User: Which surface of the target does this nanobody cover? The target is a DUF2513 domain-containing protein from Bacillales.

Target: MKLNHEVVRNVLLTVEEHIGDRQKVDVNDLAKFPLLEKYEIQDIKYTVRKLKEARFLNVLITGTKDMEWIEIESLTYQGHEFLDNIRESGIWSETKGLASKVGSASLTILSEVAASIVKAKLGLS

Starting nanobody: QLQLQESGPGLVKPSETLSLTCTVSGGSVSESGYEWGWIRQPPGKGLEWIGHILLGEIPFYNPSLENRVTISVDTSKNQFSLKLSSVTAADTAVYYCARWRVYGLEPDHRGQGTLVTVSS

Advisor: It covers a helical surface near the target's C-terminus. The binder's CDR2 lies against a hydrophobic patch formed by target L98, V102, I109, V113, I117 and A120. CDR1 and CDR3 meet the more polar E112, S116 and K119, and the framework reaches target L124. Numbering runs sequentially along each chain and follows no antibody scheme. All structures here are computed, and each effect on binding is a prediction drawn from the modelled interface, with nothing measured.

User: Binder L54 rests against target E112 and V113, and binder L105 against target K119. Tell me if L54→V + L105→D compromises predicted binding.

Advisor: Yes, predicted binding is severely compromised, and the starting design remains the current lead. The mutant has no reliable docked position. Valine may fall short of the helix, and aspartate may pack poorly along the lysine's carbon chain, but either mutation could be responsible.

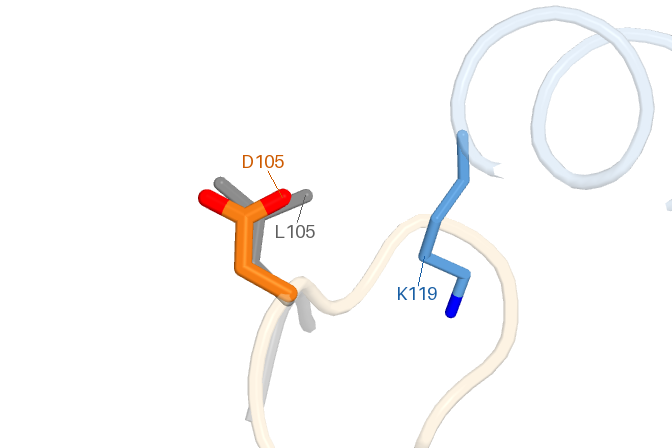
L105→D beside target K119, overlaid on the earlier design's pose, with the old side chain gray, the new one orange and the target blue. Here and below, any dashes link polar atoms that lie close in one sampled model; the text follows the consensus of the predictions, so the two can differ.

User: Binder F60 sits among target L98, S116, I117 and A120. Binder V102 touches target E112 and hydrogen-bonds to K119 through its backbone. Would F60→E + V102→D be considered an affinity-maturing change in the predictions?

Advisor: No, it sharply erodes predicted affinity, and no convincing complex forms. Burying a charge in the phenylalanine's largely nonpolar seat is probably costly, and the aspartate could repel target E112.

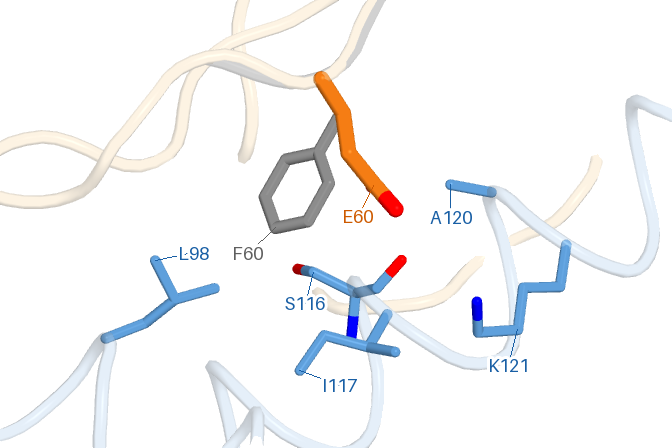
F60→E overlaid on the earlier pose, with target L98, S116, I117 and A120.

User: In CDR3, the backbones of R101 and G104 both hydrogen-bond to target K119. Classify the predicted effect of R101→K + G104→P on interface affinity: enhancing, neutral, or detrimental?

Advisor: Strongly detrimental, as computed, with the binder's placement left uncertain. Lysine keeps the positive charge, while proline restricts the backbone and might bend the loop away from K119. The pairing leaves their shares unknown.

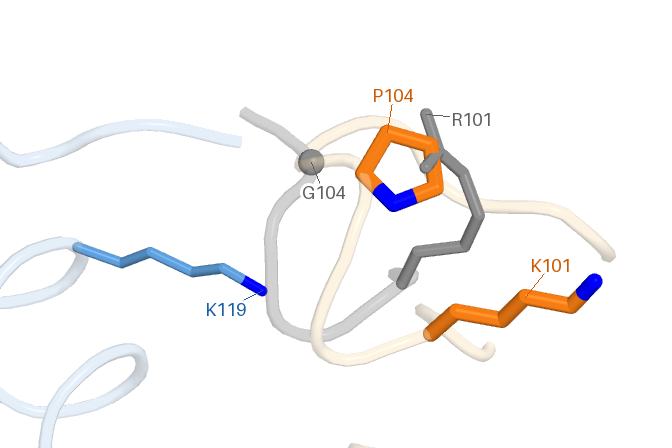
R101→K + G104→P near target K119.

User: I58 in CDR2 contacts target L98 and V102. Tell me if I58→Y compromises modelled binding.

Advisor: Yes, binding is predicted to weaken, so the current lead stands. The mutant cannot be placed well enough to read its contacts. One possibility is that tyrosine's hydroxyl finds no partner on this greasy patch.

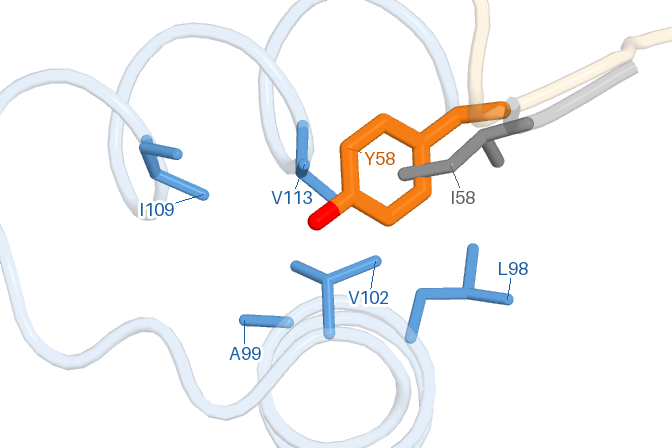
I58→Y with target L98, V102, I109 and V113.

User: Its neighbor E57 leans on target V102. Would E57→L be expected to mature affinity?

Advisor: Yes, it matures predicted affinity, and this mutant becomes the current lead. L57 only grazes target V102, and binder W49 loses its contact with target L124, so the contacts don't explain the gain.

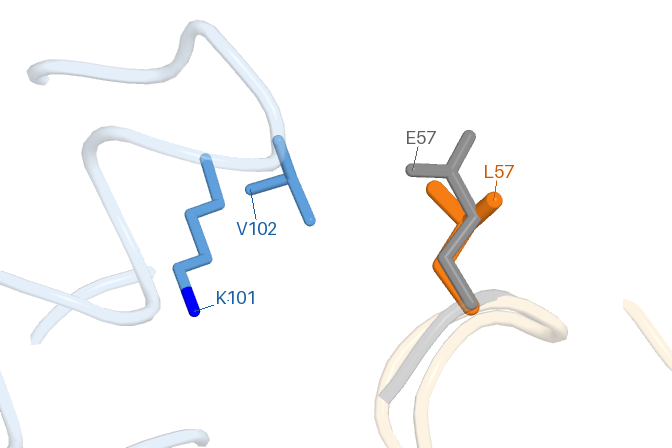
E57→L beside target K101 and V102.

User: Binder E35 hydrogen-bonds to target S116 and forms a salt bridge with K119, while binder L54 covers target E112 and V113. With L57 carried forward, how would you classify E35→Y + L54→N?

Advisor: Highly detrimental to predicted affinity. No dependable binding mode emerges. Tyrosine cannot form the salt bridge, and asparagine puts a polar amide where leucine met a valine, so both plausibly contribute.

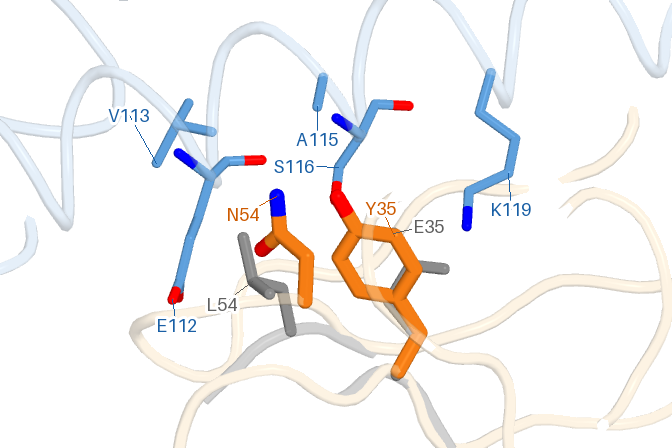
E35→Y + L54→N overlaid on the earlier pose, with target E112, V113, S116 and K119.

User: Take binder L54 alone, with the same contacts to target E112 and V113. Tell me if L54→Q compromises predicted binding.

Advisor: Yes, computed binding falls far below the current lead's, and the docking is unresolved. Here the loss belongs to a single position. Glutamine is close to leucine in size, which suggests that this site needs leucine's nonpolar, branched surface.

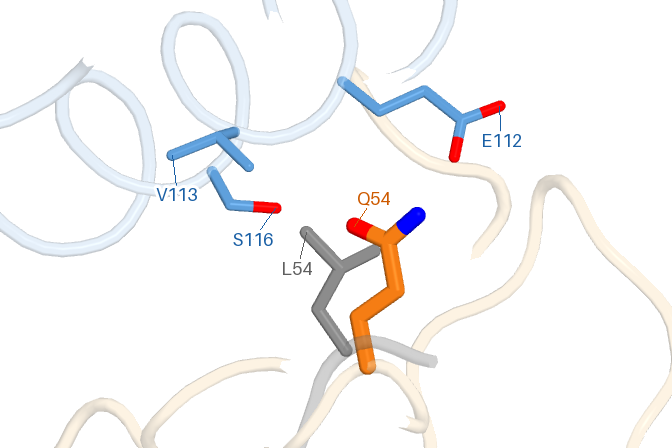
L54→Q overlaid on the earlier pose, with target E112, V113 and S116.

User: Binder F60 nestles against target L98, S116, I117 and A120. Binder Y103 hydrogen-bonds to target S111 and lies on A115. Would F60→Y + Y103→E count as maturing predicted affinity?

Advisor: No, modelled affinity erodes badly, leaving no trustworthy contacts. An added hydroxyl may be hard to accommodate at position 60, and glutamate at 103 gives up the ring that covered A115. Neither effect is isolated.

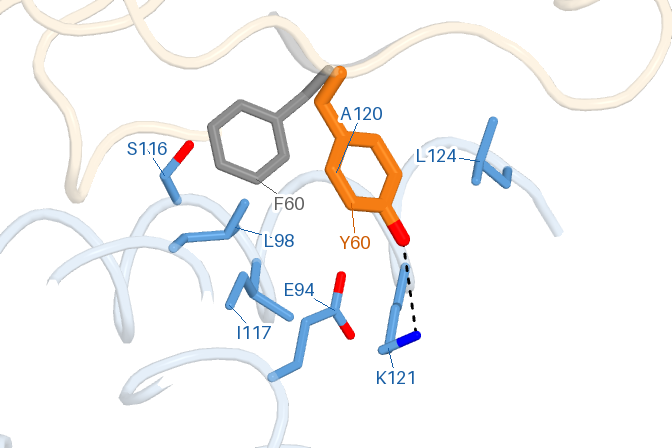
F60→Y among target L98, S116, I117, A120 and L124.

User: The backbone of G33 in CDR1 hydrogen-bonds to target E112, and binder Y103 meets target S111 and A115. Classify G33→N + Y103→V.

Advisor: Detrimental, with a large predicted loss and no settled orientation on the target. Glycine may allow a close approach that a side chain obstructs, and valine may be too short to replace tyrosine.

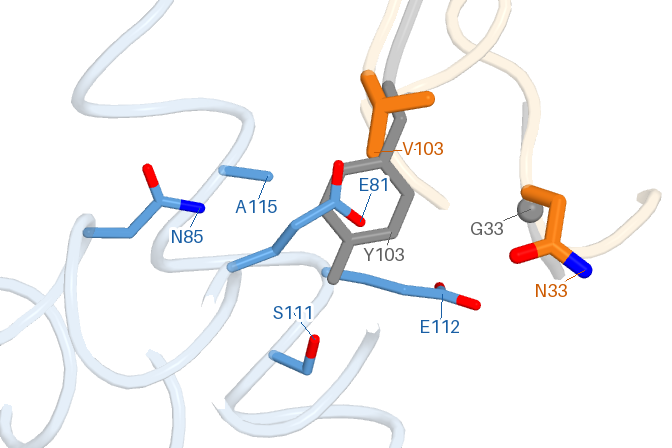
G33→N + Y103→V with target E81, S111, E112 and A115.

User: Return to binder I58, on target L98 and V102. Tell me if I58→W compromises computed binding.

Advisor: No, predicted binding is intact, about level with the current lead, which keeps its isoleucine. Tryptophan retains both contacts, reaches target I109 and V113, and hydrogen-bonds to the backbone of L98. Meanwhile, binder L55 loses its contact with I109, so gains and losses may cancel. Since this larger ring fits, bulk alone is unlikely to explain the tyrosine result.

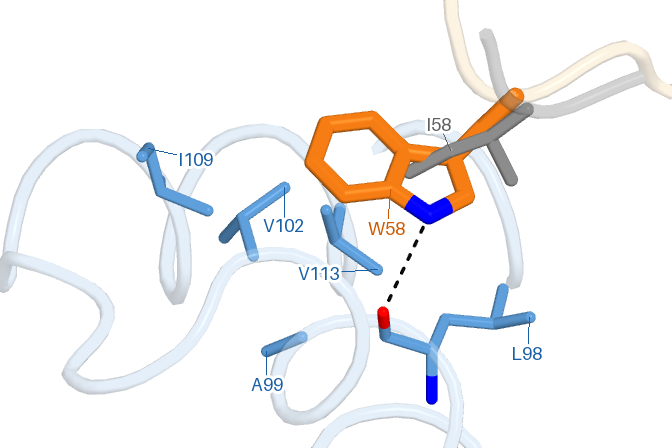
I58→W with target L98, V102, I109 and V113.

User: Binder I58 still touches target L98 and V102, and binder G104 makes its backbone bond to target K119. Would I58→E + G104→L be predicted to mature affinity?

Advisor: No, expected affinity drops steeply, and the complex is too uncertain to interpret. A carboxylate probably suits the hydrophobic patch poorly, while leucine could distort the turn around K119.

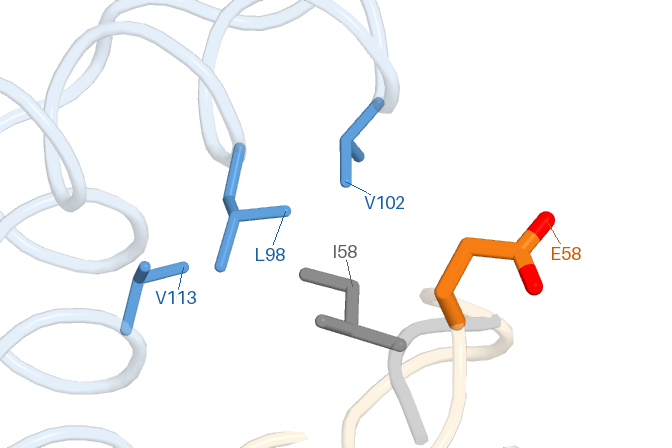
I58→E facing target L98, V102 and V113.

User: Binder L54 lies on target E112 and V113, and binder Y103 engages target S111 and A115. Is L54→N + Y103→V enhancing, neutral, or detrimental?

Advisor: Detrimental to computed affinity, by a wide margin, with no credible docking. Both mutations also appear in earlier pairs that fare poorly. A cost from asparagine would agree with L54→Q, but the valine's own effect remains unknown.

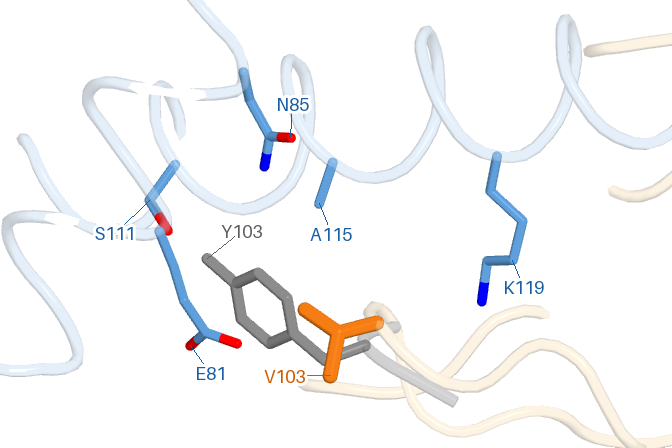
Y103→V overlaid on the earlier pose, with target E81, S111 and A115.

User: Binder E35 pairs with target S116 and K119, whereas P59 in CDR2 has no consistent contact with the target. Tell me if E35→D + P59→T compromises predicted binding.

Advisor: It doesn't; it strengthens predicted binding, and both mutations join L57 in the current lead. D35 keeps the hydrogen bond and salt bridge and also packs against K119, while T59 makes no lasting contact. Binder W49 regains target L124, and binder H52 now meets target K119 and A120. The shorter acid may let the helix sit closer, or removing proline may relax CDR2, so the credit belongs to the pair.

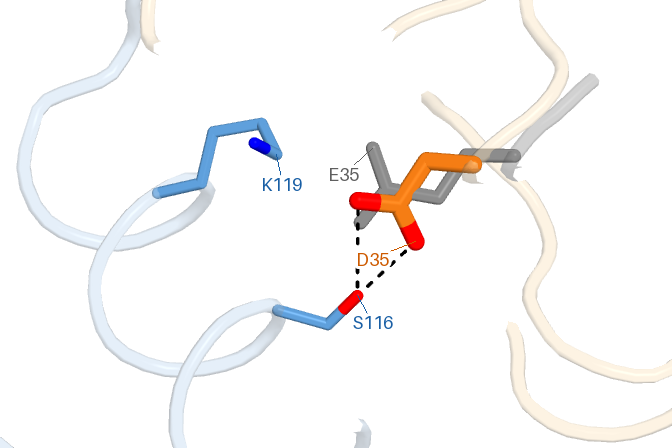
E35→D beside target S116 and K119.

User: Binder Y103 now rests on target E81 and A115, and binder G33 keeps its backbone bond to target E112. Would G33→Y + Y103→L mature modelled affinity?

Advisor: No, it greatly erodes predicted affinity, and the binder finds no clear seat. Tyrosine may crowd the helix at position 33, and leucine may be a poor substitute for a flat ring at 103. Again, the two effects cannot be separated.

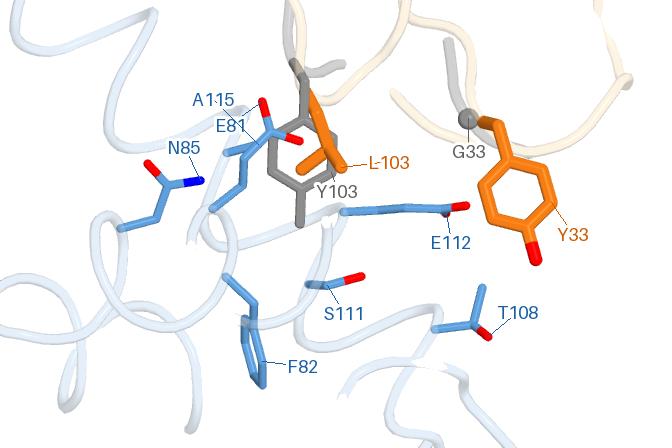
G33→Y + Y103→L with target E81, S111, E112 and A115.

User: Binder H52 touches target K119 and A120, and binder L57 now sits against target V102. Classify H52→Y + L57→E.

Advisor: Enhancing, according to the prediction, and this mutant becomes the current lead. Y52 keeps histidine's contacts and adds hydrogen bonds to the backbone of target S116 and A120. The restored E57 still touches target V102. The new bonds are a plausible reason, particularly as leucine is preferred at 57 in the earlier comparison, but no mutant tests Y52 alone.

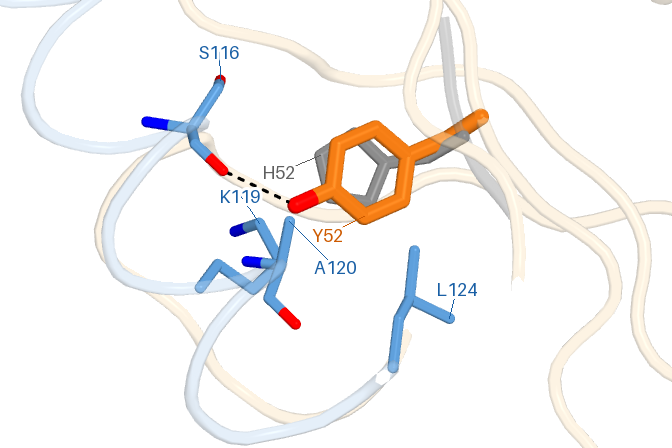
H52→Y with target S116, K119, A120 and L124.

User: Binder D35 hydrogen-bonds to target S116 and holds K119 through packing and a salt bridge. Binder I58 spans target L98 and V102. Tell me if D35→I + I58→V compromises expected binding.

Advisor: Yes, predicted binding is compromised, and the current lead stays. I35 still touches K119 but loses both polar interactions. V58 reaches only L98, and binder E57 also loses target V102. The missing charge pair and the thinner hydrophobic cover could each account for the decline.

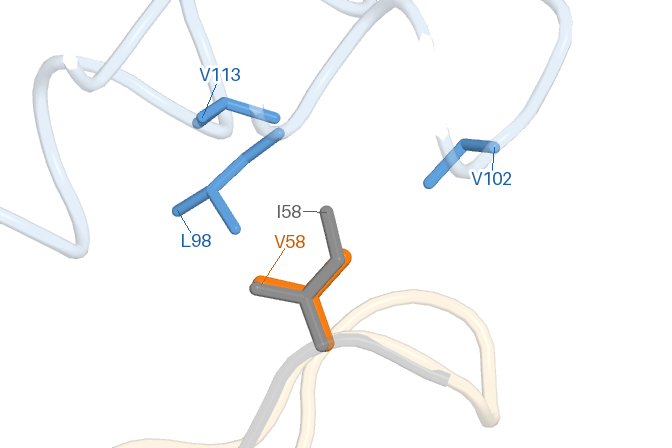
I58→V with target L98, V102 and V113.

User: Which design ranks highest overall?

Advisor: The one carrying E35→D + H52→Y + P59→T, with position 57 back at its original glutamate. Its predicted binding is far better than the starting design's, although the modelled interface is only moderately confident and real binding is unknown.

Best design: QLQLQESGPGLVKPSETLSLTCTVSGGSVSESGYDWGWIRQPPGKGLEWIGYILLGEITFYNPSLENRVTISVDTSKNQFSLKLSSVTAADTAVYYCARWRVYGLEPDHRGQGTLVTVSS

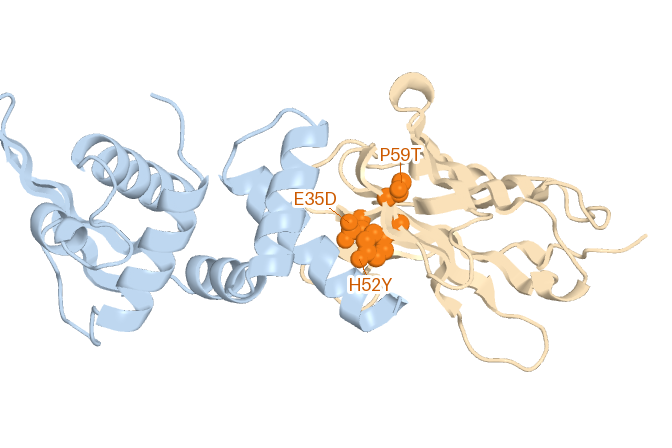
The whole final complex, with the target pale blue, the binder pale orange and the side chains that differ from the start as orange spheres.

User: What does this target want from a binder?

Advisor: The predictions favor surrounding target K119 with an acid at binder position 35 and backbone hydrogen bonds from CDR3 residues 101, 102 and 104. The best design uses aspartate at 35, alongside T59, and a tyrosine at 52 that bonds to the helix backbone, though none of these is tested singly.

On the hydrophobic patch, they favor nonpolar CDR2 side chains: leucine at 54, isoleucine or tryptophan at 58, and phenylalanine at 60. Position 57 accommodates leucine or glutamate, with leucine ahead in the only direct comparison.

The clearest things to avoid are glutamine at 54 and tyrosine at 58. On the weaker evidence of paired mutations, the predictions also favor keeping the glycines at 33 and 104 and the tyrosine at 103, and keeping acids out of the packing positions 58, 60, 102, 103 and 105.